The target was a lipocalin-like domain-containing protein.

Target sequence: MKKSIIFCALLVLFCSCSNDNIKAVTTDYQGKWELYQMSGNIPNGETTGAAMEWQEYYFFNTDGSFTKSRTRNGTKTEISGTYIITKIQEESFLELTYKTNSELIGSCYGNNKEELTILPNSVLSSSWKNCDGPGLEYKKTN

Starting minibinder sequence: MTVKELVENPEKYNVYLRPPSGKDKEGKEFPSAFVTLTKEEYEELMADKAKNGEKTRGISARENKEKGTVFVQIFYYVPKQ

Structure prediction before any mutation:
């Protein structure tokens, strides 16, 4: 009886922490999201594929961590941080917090934070265009 | 209407104000605001902004054609007194 109660309590703690509770909360966006389109504020200024000024992807992990990788002029640079999902009115966002400042951070906040708008059809759109940054659109590739 | 009016009257316009989370390279803070406007209100805002020369760090908008609304994100300068 008491041995079973302790075992059940331990199972509940393990189940609360097992493979799936916190990871499942963040799995909606886990995986690789590749930059597929760059744009400016000028109509018909979109570029795709190899024509883009750089190549880039995010990898979002189930534990709430992520990496951002950019390849530019043959040089690959990578940085990491954490992310959460927030909702403002009817719109949802991934809010990214980087461990250090970096030129890879595309943000209007002027800090180690970045924001991606969650759009329909599995698209993430950078908010950096709101302050004269490029339009950056990402799609899930894995 | 103006960006100043929106950010100074958030209850009237149902504006979500987000305080600055940091500073730009020059140390200037840029608060932001999110608001859903009708398409007509958005066009009036942008026309008034252009006519009056009202400056912002940036504005982006996404239209919902079915609802006739526009979701607007504004990075604005703190209004002067």

All structures and effects on binding described here were computed, and none has been tested by experiment.

## Variant 1: S21G, K23N, D24P

In the starting binder, which was the first baseline, loop residue Ser21 hydrogen-bonded to the target's Asn111, Lys23 grazed Gly110, and Asp24 had no stable contact. Replacing them with S21G, K23N and D24P left the predicted hold on the target about as it was, and the baseline stayed. Gly21 lost the bonds to Asn111, and the binder's Gly58 and Ser60 lost theirs to Asn130. The contacts do not explain why this was tolerated.

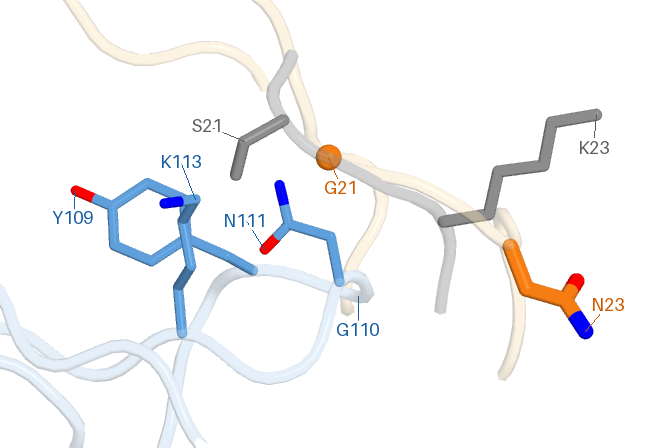
S21G and K23N near the target's Gly110 and Asn111, with old side chains in gray, new ones in orange and target residues in blue. Only one of the repeated predictions is pictured each time, with dashes for its possible hydrogen bonds; some don't hold up in repeat predictions, and the text doesn't count them.

## Variant 2: K23N, R62K, K67D

Lys23 only brushed the target, whereas Arg62 formed a salt bridge with its Glu91 and packed against Leu119, and Lys67 paired with Glu90. The K23N, R62K, K67D variant was predicted to perform worse than the baseline. It could not be placed reliably on the target. Asp67 may have been repelled by Glu90, although no replacement was isolated.

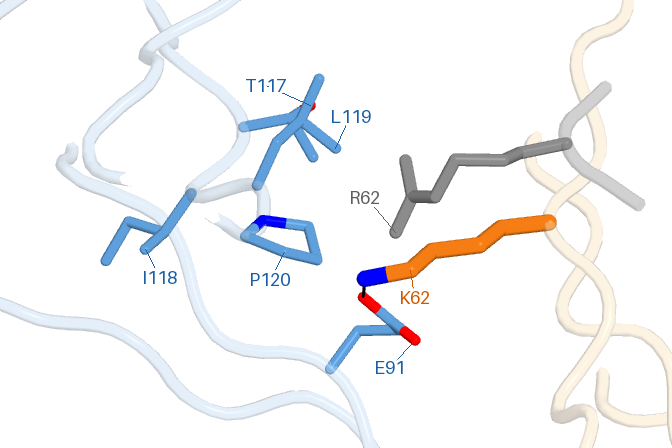
R62K near the target's Glu91 and Leu119.

## Variant 3: S21K, F75P

Ser21 bonded to the target's Asn111, while Phe75, on the binder's third strand, lay against Cys108, Tyr109 and Asn130. Variant S21K, F75P behaved as an improved binder in the model and became the baseline. Lys21 formed salt bridges with Glu95 and Glu115, packed against Tyr109 and kept a backbone bond to Asn111. Pro75 touched only Asn130, while the binder's Phe30 gained contact with Tyr109. Either replacement could have helped.

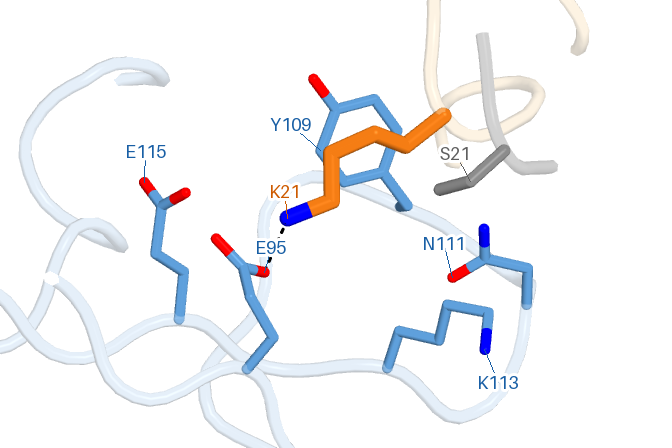
S21K near the target's Glu95, Tyr109 and Glu115.

## Variant 4: F30E, F34Q

On the binder's first strand, Phe30 rested on the target's Cys108 and Tyr109, and Phe34 on Ile88 and Phe93. F30E with F34Q left the predicted hold far looser than the baseline's. No dependable binding mode emerged, probably because polar side chains suited these nonpolar patches poorly.

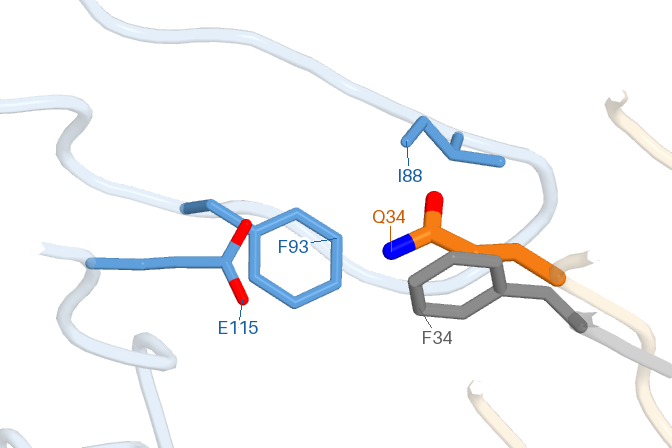
F34Q near the target's Ile88 and Phe93.

## Variant 5: F71D

Phe71, on the binder's third strand, packed against the target's Gln89 and Glu91. The F71D variant was computed to perform far worse than the baseline. Its placement was uncertain. Aspartate likely both removed a broad packing surface and brought negative charge close to Glu90 and Glu91.

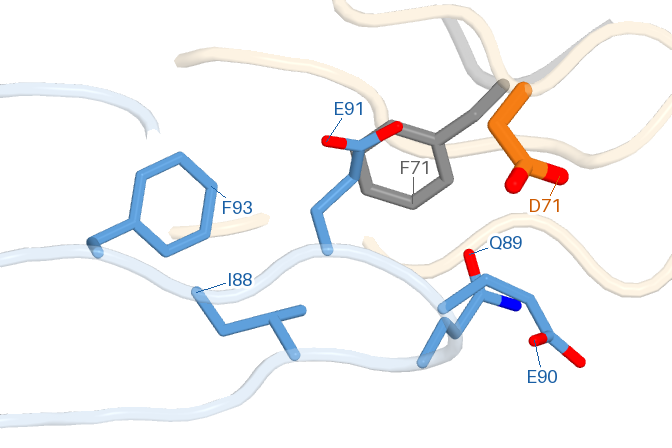
F71D near the target's Gln89, Glu90 and Glu91.

## Variant 6: K21L

The binder's Lys21 paired with the target's Glu95 and Glu115 and also contacted Tyr109 and Asn111. Variant K21L behaved as a compromised binder in the prediction. Leucine preserved the packing on Tyr109 and the backbone bond to Asn111 but could not form salt bridges, suggesting that the positive charge was useful in this baseline.

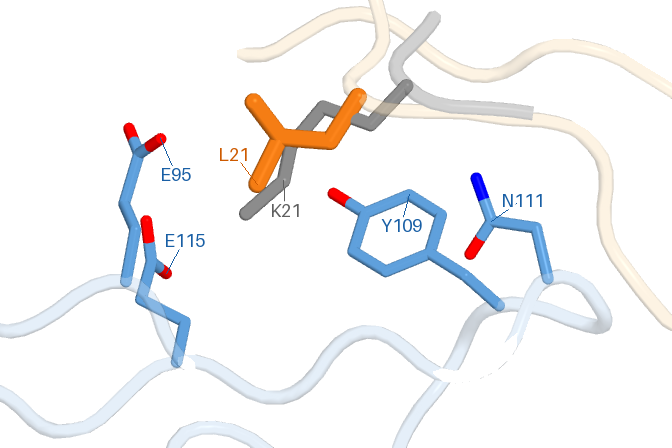
K21L near the target's Glu95, Tyr109 and Glu115.

## Variant 7: K21G, G22A, S60R

Lys21 reached the target's Glu95 and Glu115, Gly22 skimmed Tyr109 and Asn111, and Ser60, on the second strand, hydrogen-bonded to Asn130. K21G, G22A and S60R together left the modeled hold much looser than the baseline's. No trustworthy complex resulted. Losing the lysine's charge and crowding the serine's site were both plausible causes.

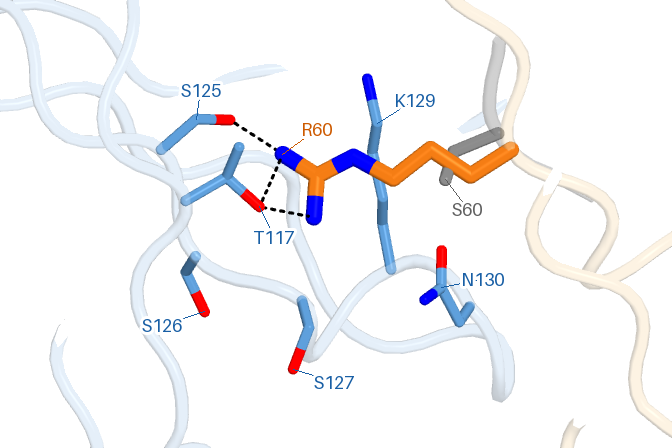
S60R near the target's Ser127, Lys129 and Asn130.

## Variant 8: S60M

This replacement changed only Ser60, a hydrogen-bond partner of the target's Asn130. The S60M variant was predicted to perform worse than the baseline. Methionine lay against Ser127 and Lys129 instead, which apparently did not make up for losing a small, well-placed hydroxyl side chain.

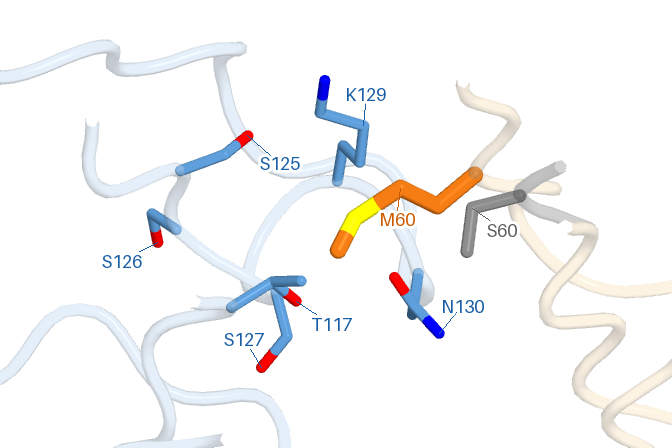
S60M near the target's Ser127, Lys129 and Asn130.

## Variant 9: Y16R, F30I, R62V

The binder's Tyr16 covered the target's Ile88, Phe30 met Cys108 and Tyr109, and Arg62 engaged Glu91 and Leu119. Variant Y16R, F30I, R62V behaved as a severely compromised binder in the model. Its position could not be established. Valine cannot form a salt bridge and arginine may have suited Ile88 poorly, but the effects were inseparable.

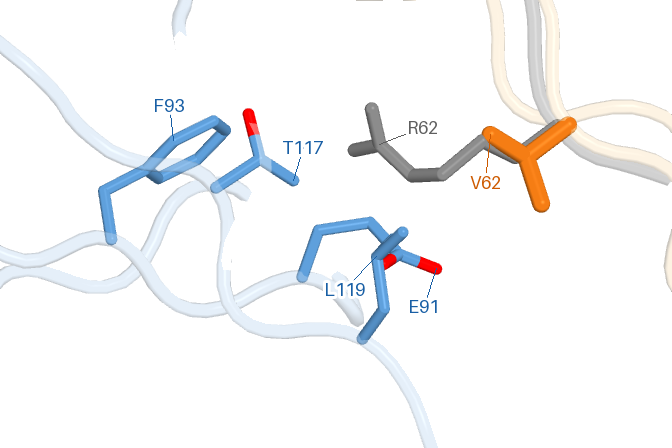
R62V near the target's Glu91 and Leu119, with the variant laid onto the earlier design's pose.

## Variant 10: F34V

The binder's Phe34 sat on the target's Ile88 and Phe93. F34V left the predicted hold looser than the baseline's. The model found no convincing arrangement. Valine is also hydrophobic, so this patch probably needed the reach and flat face of the ring as well as its nonpolar character.

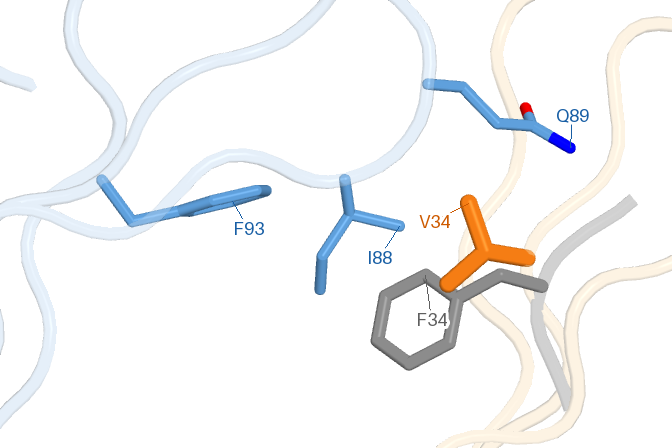
F34V near the target's Ile88 and Phe93.

## Variant 11: G22S, F71T

Gly22 lightly touched the target's Tyr109 and Asn111, and Phe71 lay across Gln89 and Glu91. The G22S, F71T variant performed worse than the baseline in the calculation. Ser22 remained peripheral, Thr71 packed only on Glu91, and the binder's Thr36 lost its bond to Gln89, though the Phe34 backbone gained one. As with F71D, removing the ring was a likely cost, but here it was not isolated.

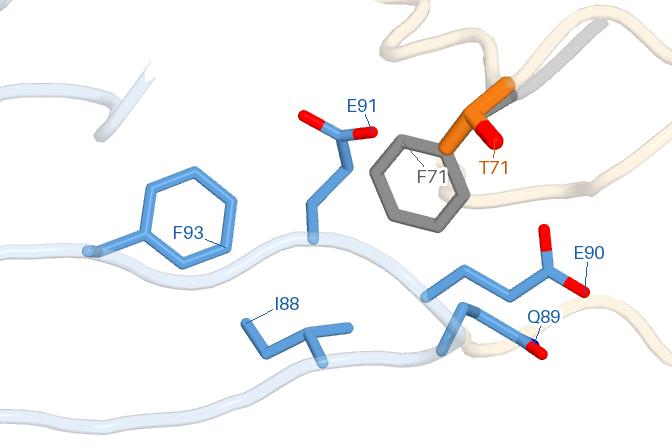
F71T near the target's Gln89 and Glu91.

## Variant 12: Y16W, G58F, R62P

Tyr16 packed on the target's Ile88, the Gly58 backbone bonded to Asn130, and Arg62 paired with Glu91. Variant Y16W, G58F, R62P was predicted to behave as a compromised binder. It had no reliable docked position. Proline removed a charge and could have disturbed the second strand, while the larger rings may have crowded their sites.

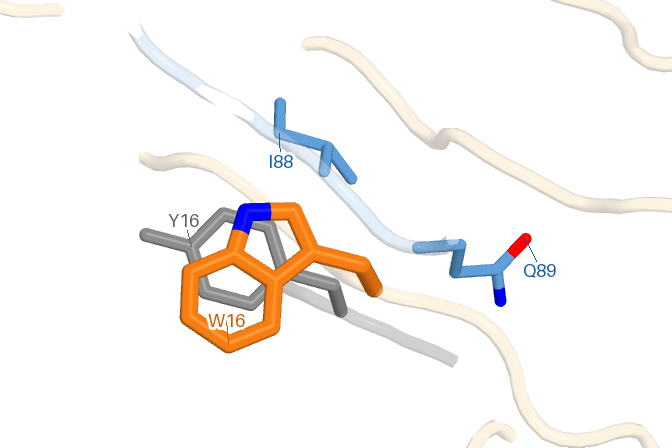
Y16W near the target's Ile88 and Gln89.

## Variant 13: K21N, F30L, S60R

Lys21 paired with the target's Glu95 and Glu115, Phe30 packed on Cys108 and Tyr109, and Ser60 bonded to Asn130. K21N, F30L and S60R left the computed hold looser than the baseline's. The complex was again uncertain. Since K21L and S60M had each been unfavorable alone, the changes at those positions could have sufficed, leaving the effect of Leu30 unknown.

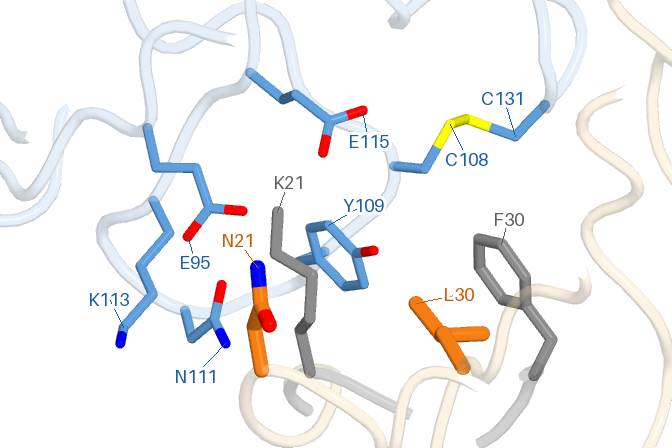
K21N and F30L near the target's Glu95, Cys108, Tyr109 and Glu115.

## Variant 14: S32Q

Ser32, on the binder's first strand, made no lasting contact with the target. The S32Q variant was predicted to perform better than the baseline and took its place. Glutamine just reached the target's Tyr109 and Asn130, and the binder's Gln73 gained a hydrogen bond to Asn130. The longer polar side chain may have helped organize its neighbors.

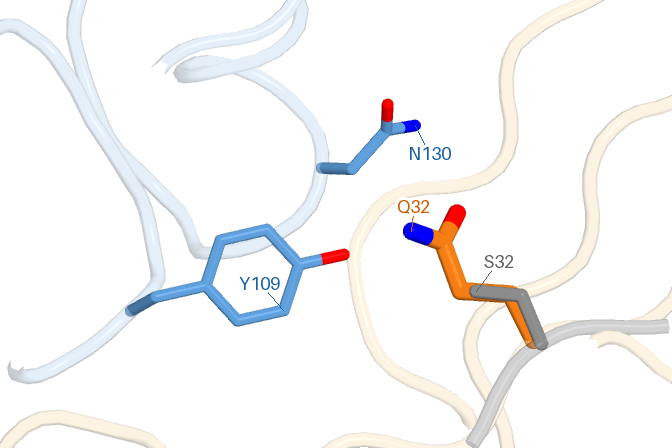
S32Q near the target's Tyr109 and Asn130.

## Variant 15: S60F, R62K

On the second strand, Ser60 bonded to the target's Asn130 and Arg62 paired with Glu91. Variant S60F, R62K behaved as a compromised binder in the model. Lys62 kept the salt bridge and touched Pro120, while Phe60 packed on Thr117 and Leu119. The binder's Phe30 and Gly58 lost contact with Asn130, suggesting that the ring disturbed the fit there.

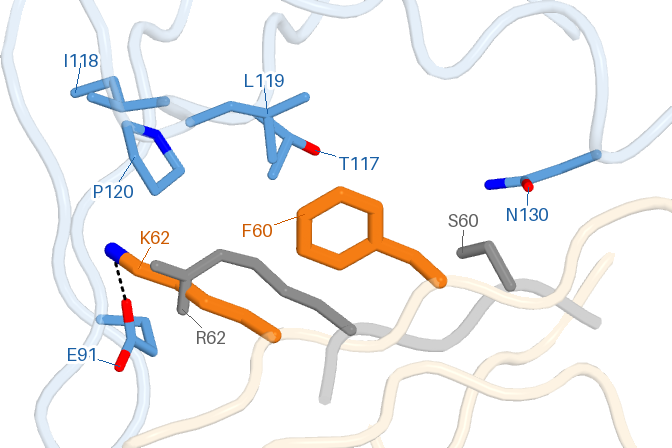
R62K and S60F near the target's Glu91, Leu119 and Asn130.

## Variant 16: K55P, S60F

Loop residue Lys55 had no regular partner on the target, while Ser60 bonded to its Asn130. K55P with S60F left the predicted hold looser than the baseline's. Pro55 stayed clear, and Phe60 packed on Asn130 without the hydrogen bond. The binder's Phe30 lost contact with Asn130 and Cys131, and Gly58 lost a backbone bond, again pointing toward excess bulk at position 60.

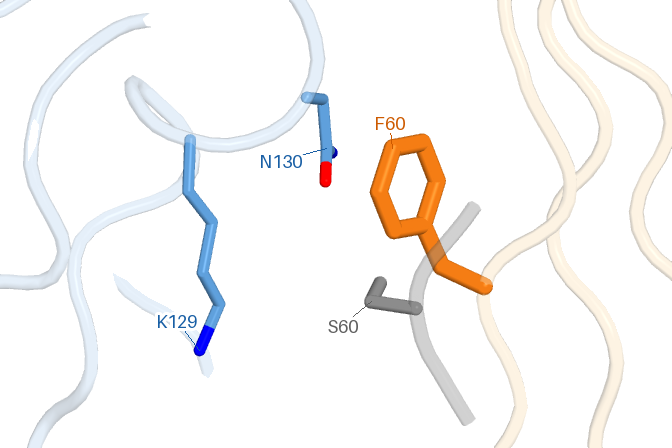
S60F near the target's Lys129 and Asn130.

## Variant 17: P31R, R62K

Pro31, on the first strand, had no persistent target contact, and Arg62 paired with the target's Glu91. The P31R, R62K variant was computed to perform better than the baseline, and both replacements were kept. Lys62 retained the salt bridge, packed on Leu119 and Pro120, and bonded to the Ile118 backbone. Arg31 made no steady contact, though it could have acted indirectly. Elsewhere, the binder's Arg57 gained bonds to Ser39 and Gly40, while Lys21 lost its bridge to Glu115. The earlier setbacks with R62K may therefore have come from the accompanying replacements.

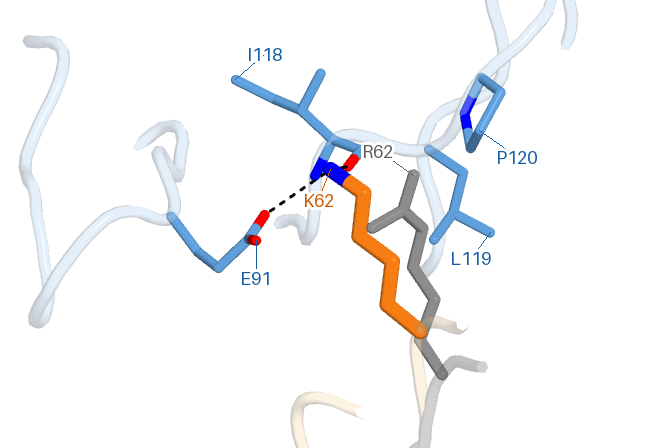
R62K near the target's Glu91, Ile118, Leu119 and Pro120.

## Variant 18: F30L, T36N, A61P

Phe30 contacted the target's Cys108, Tyr109, Asn130 and Cys131, Thr36 grazed Gln89, and Ala61 had no stable contact. Variant F30L, T36N, A61P behaved as an improved binder in the prediction and became the baseline. Leu30 still packed on Cys108 and Tyr109 and added a backbone bond to Tyr109, while Asn36 and Pro61 only brushed Gln89 and Leu119, respectively. The binder's Arg57 moved onto Asn130 and Cys131, and Gly58 bonded to the Lys129 backbone. The smaller leucine may have made room for this, but no replacement could be credited alone.

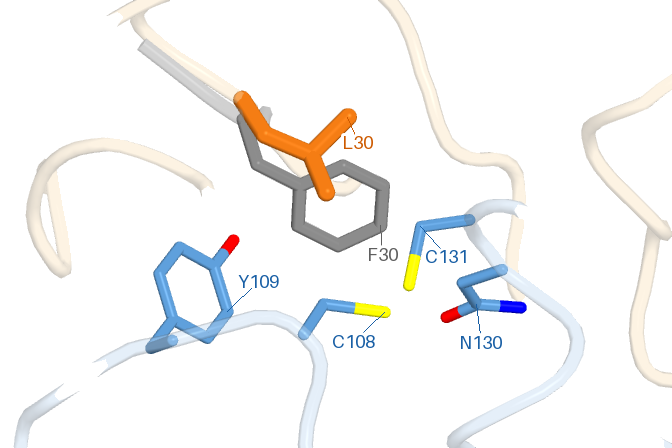
F30L near the target's Cys108, Tyr109, Asn130 and Cys131.

## Variant 19: S60F, V72T

Ser60 still bonded to the target's Asn130, and Val72, on the third strand, made no sustained contact. S60F with V72T left the modeled hold looser than the baseline's. Thr72 remained uninvolved, Phe60 met Lys129 and Glu137, and the binder shifted, gaining some contacts but losing others with Gln89, Cys108 and Asn130. Once more, a large residue seemed to fit poorly at position 60.

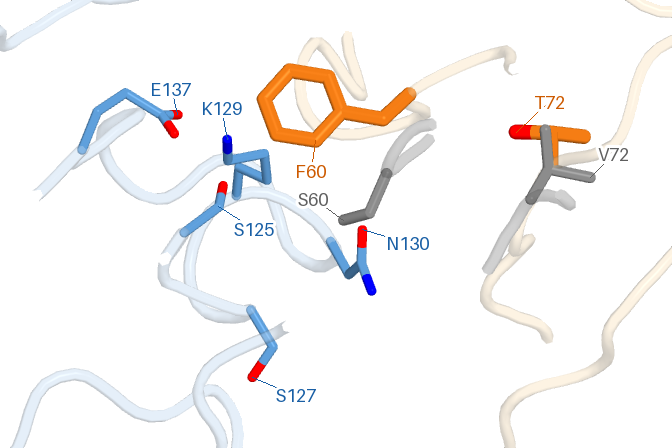
S60F and V72T, with the target's Lys129, Asn130 and Glu137.

## What the target wanted from a binder

Variant 18 was the best design overall, carrying S21K, F30L, P31R, S32Q, T36N, A61P, R62K and F75P. Its predicted binding was far better than the starting binder's, and its interface was modeled with confidence.

Final sequence: MTVKELVENPEKYNVYLRPPKGKDKEGKELRQAFVNLTKEEYEELMADKAKNGEKTRGISPKENKEKGTVFVQIPYYVPKQ

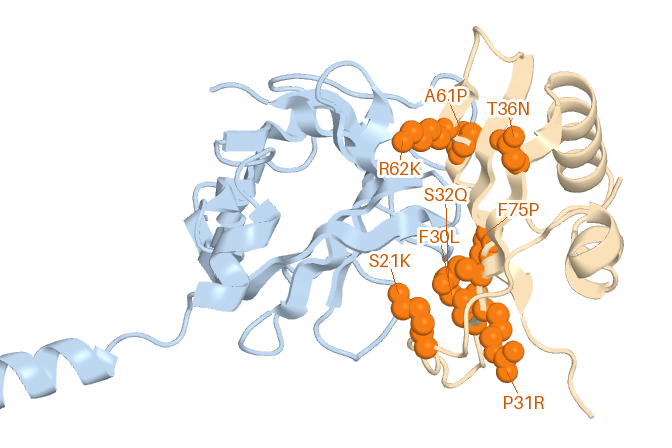
The final complex, with the target in pale blue, the binder in pale orange and side chains that differ from the start as orange spheres.

The predictions favored aromatic rings at binder positions 34 and 71, with Phe34 on the target's Ile88 and Phe93, Phe71 on Gln89 and Glu91, and Tyr16 adding cover for Ile88. At the target's Cys108 and Tyr109, the best design used a nonpolar Leu30, with Gln32 hydrogen-bonding to Tyr109.

Positive side chains suited the target's glutamates, with Lys62 pairing with Glu91 and Arg18 with Glu115. Lysine was also preferred at position 21, although in the final model it only packed on Tyr109. Around the target's Asn130, the predictions favored the small Gly58 and Ser60 and the polar Gln73 for hydrogen bonding, with Arg57 and Pro75 packing alongside.

The changes to avoid, by these predictions, were a bulky side chain at position 60, a smaller or polar one at 34 or 71, loss of positive charge at 21 or 62, and negative charge near the target's Glu90 and Glu91.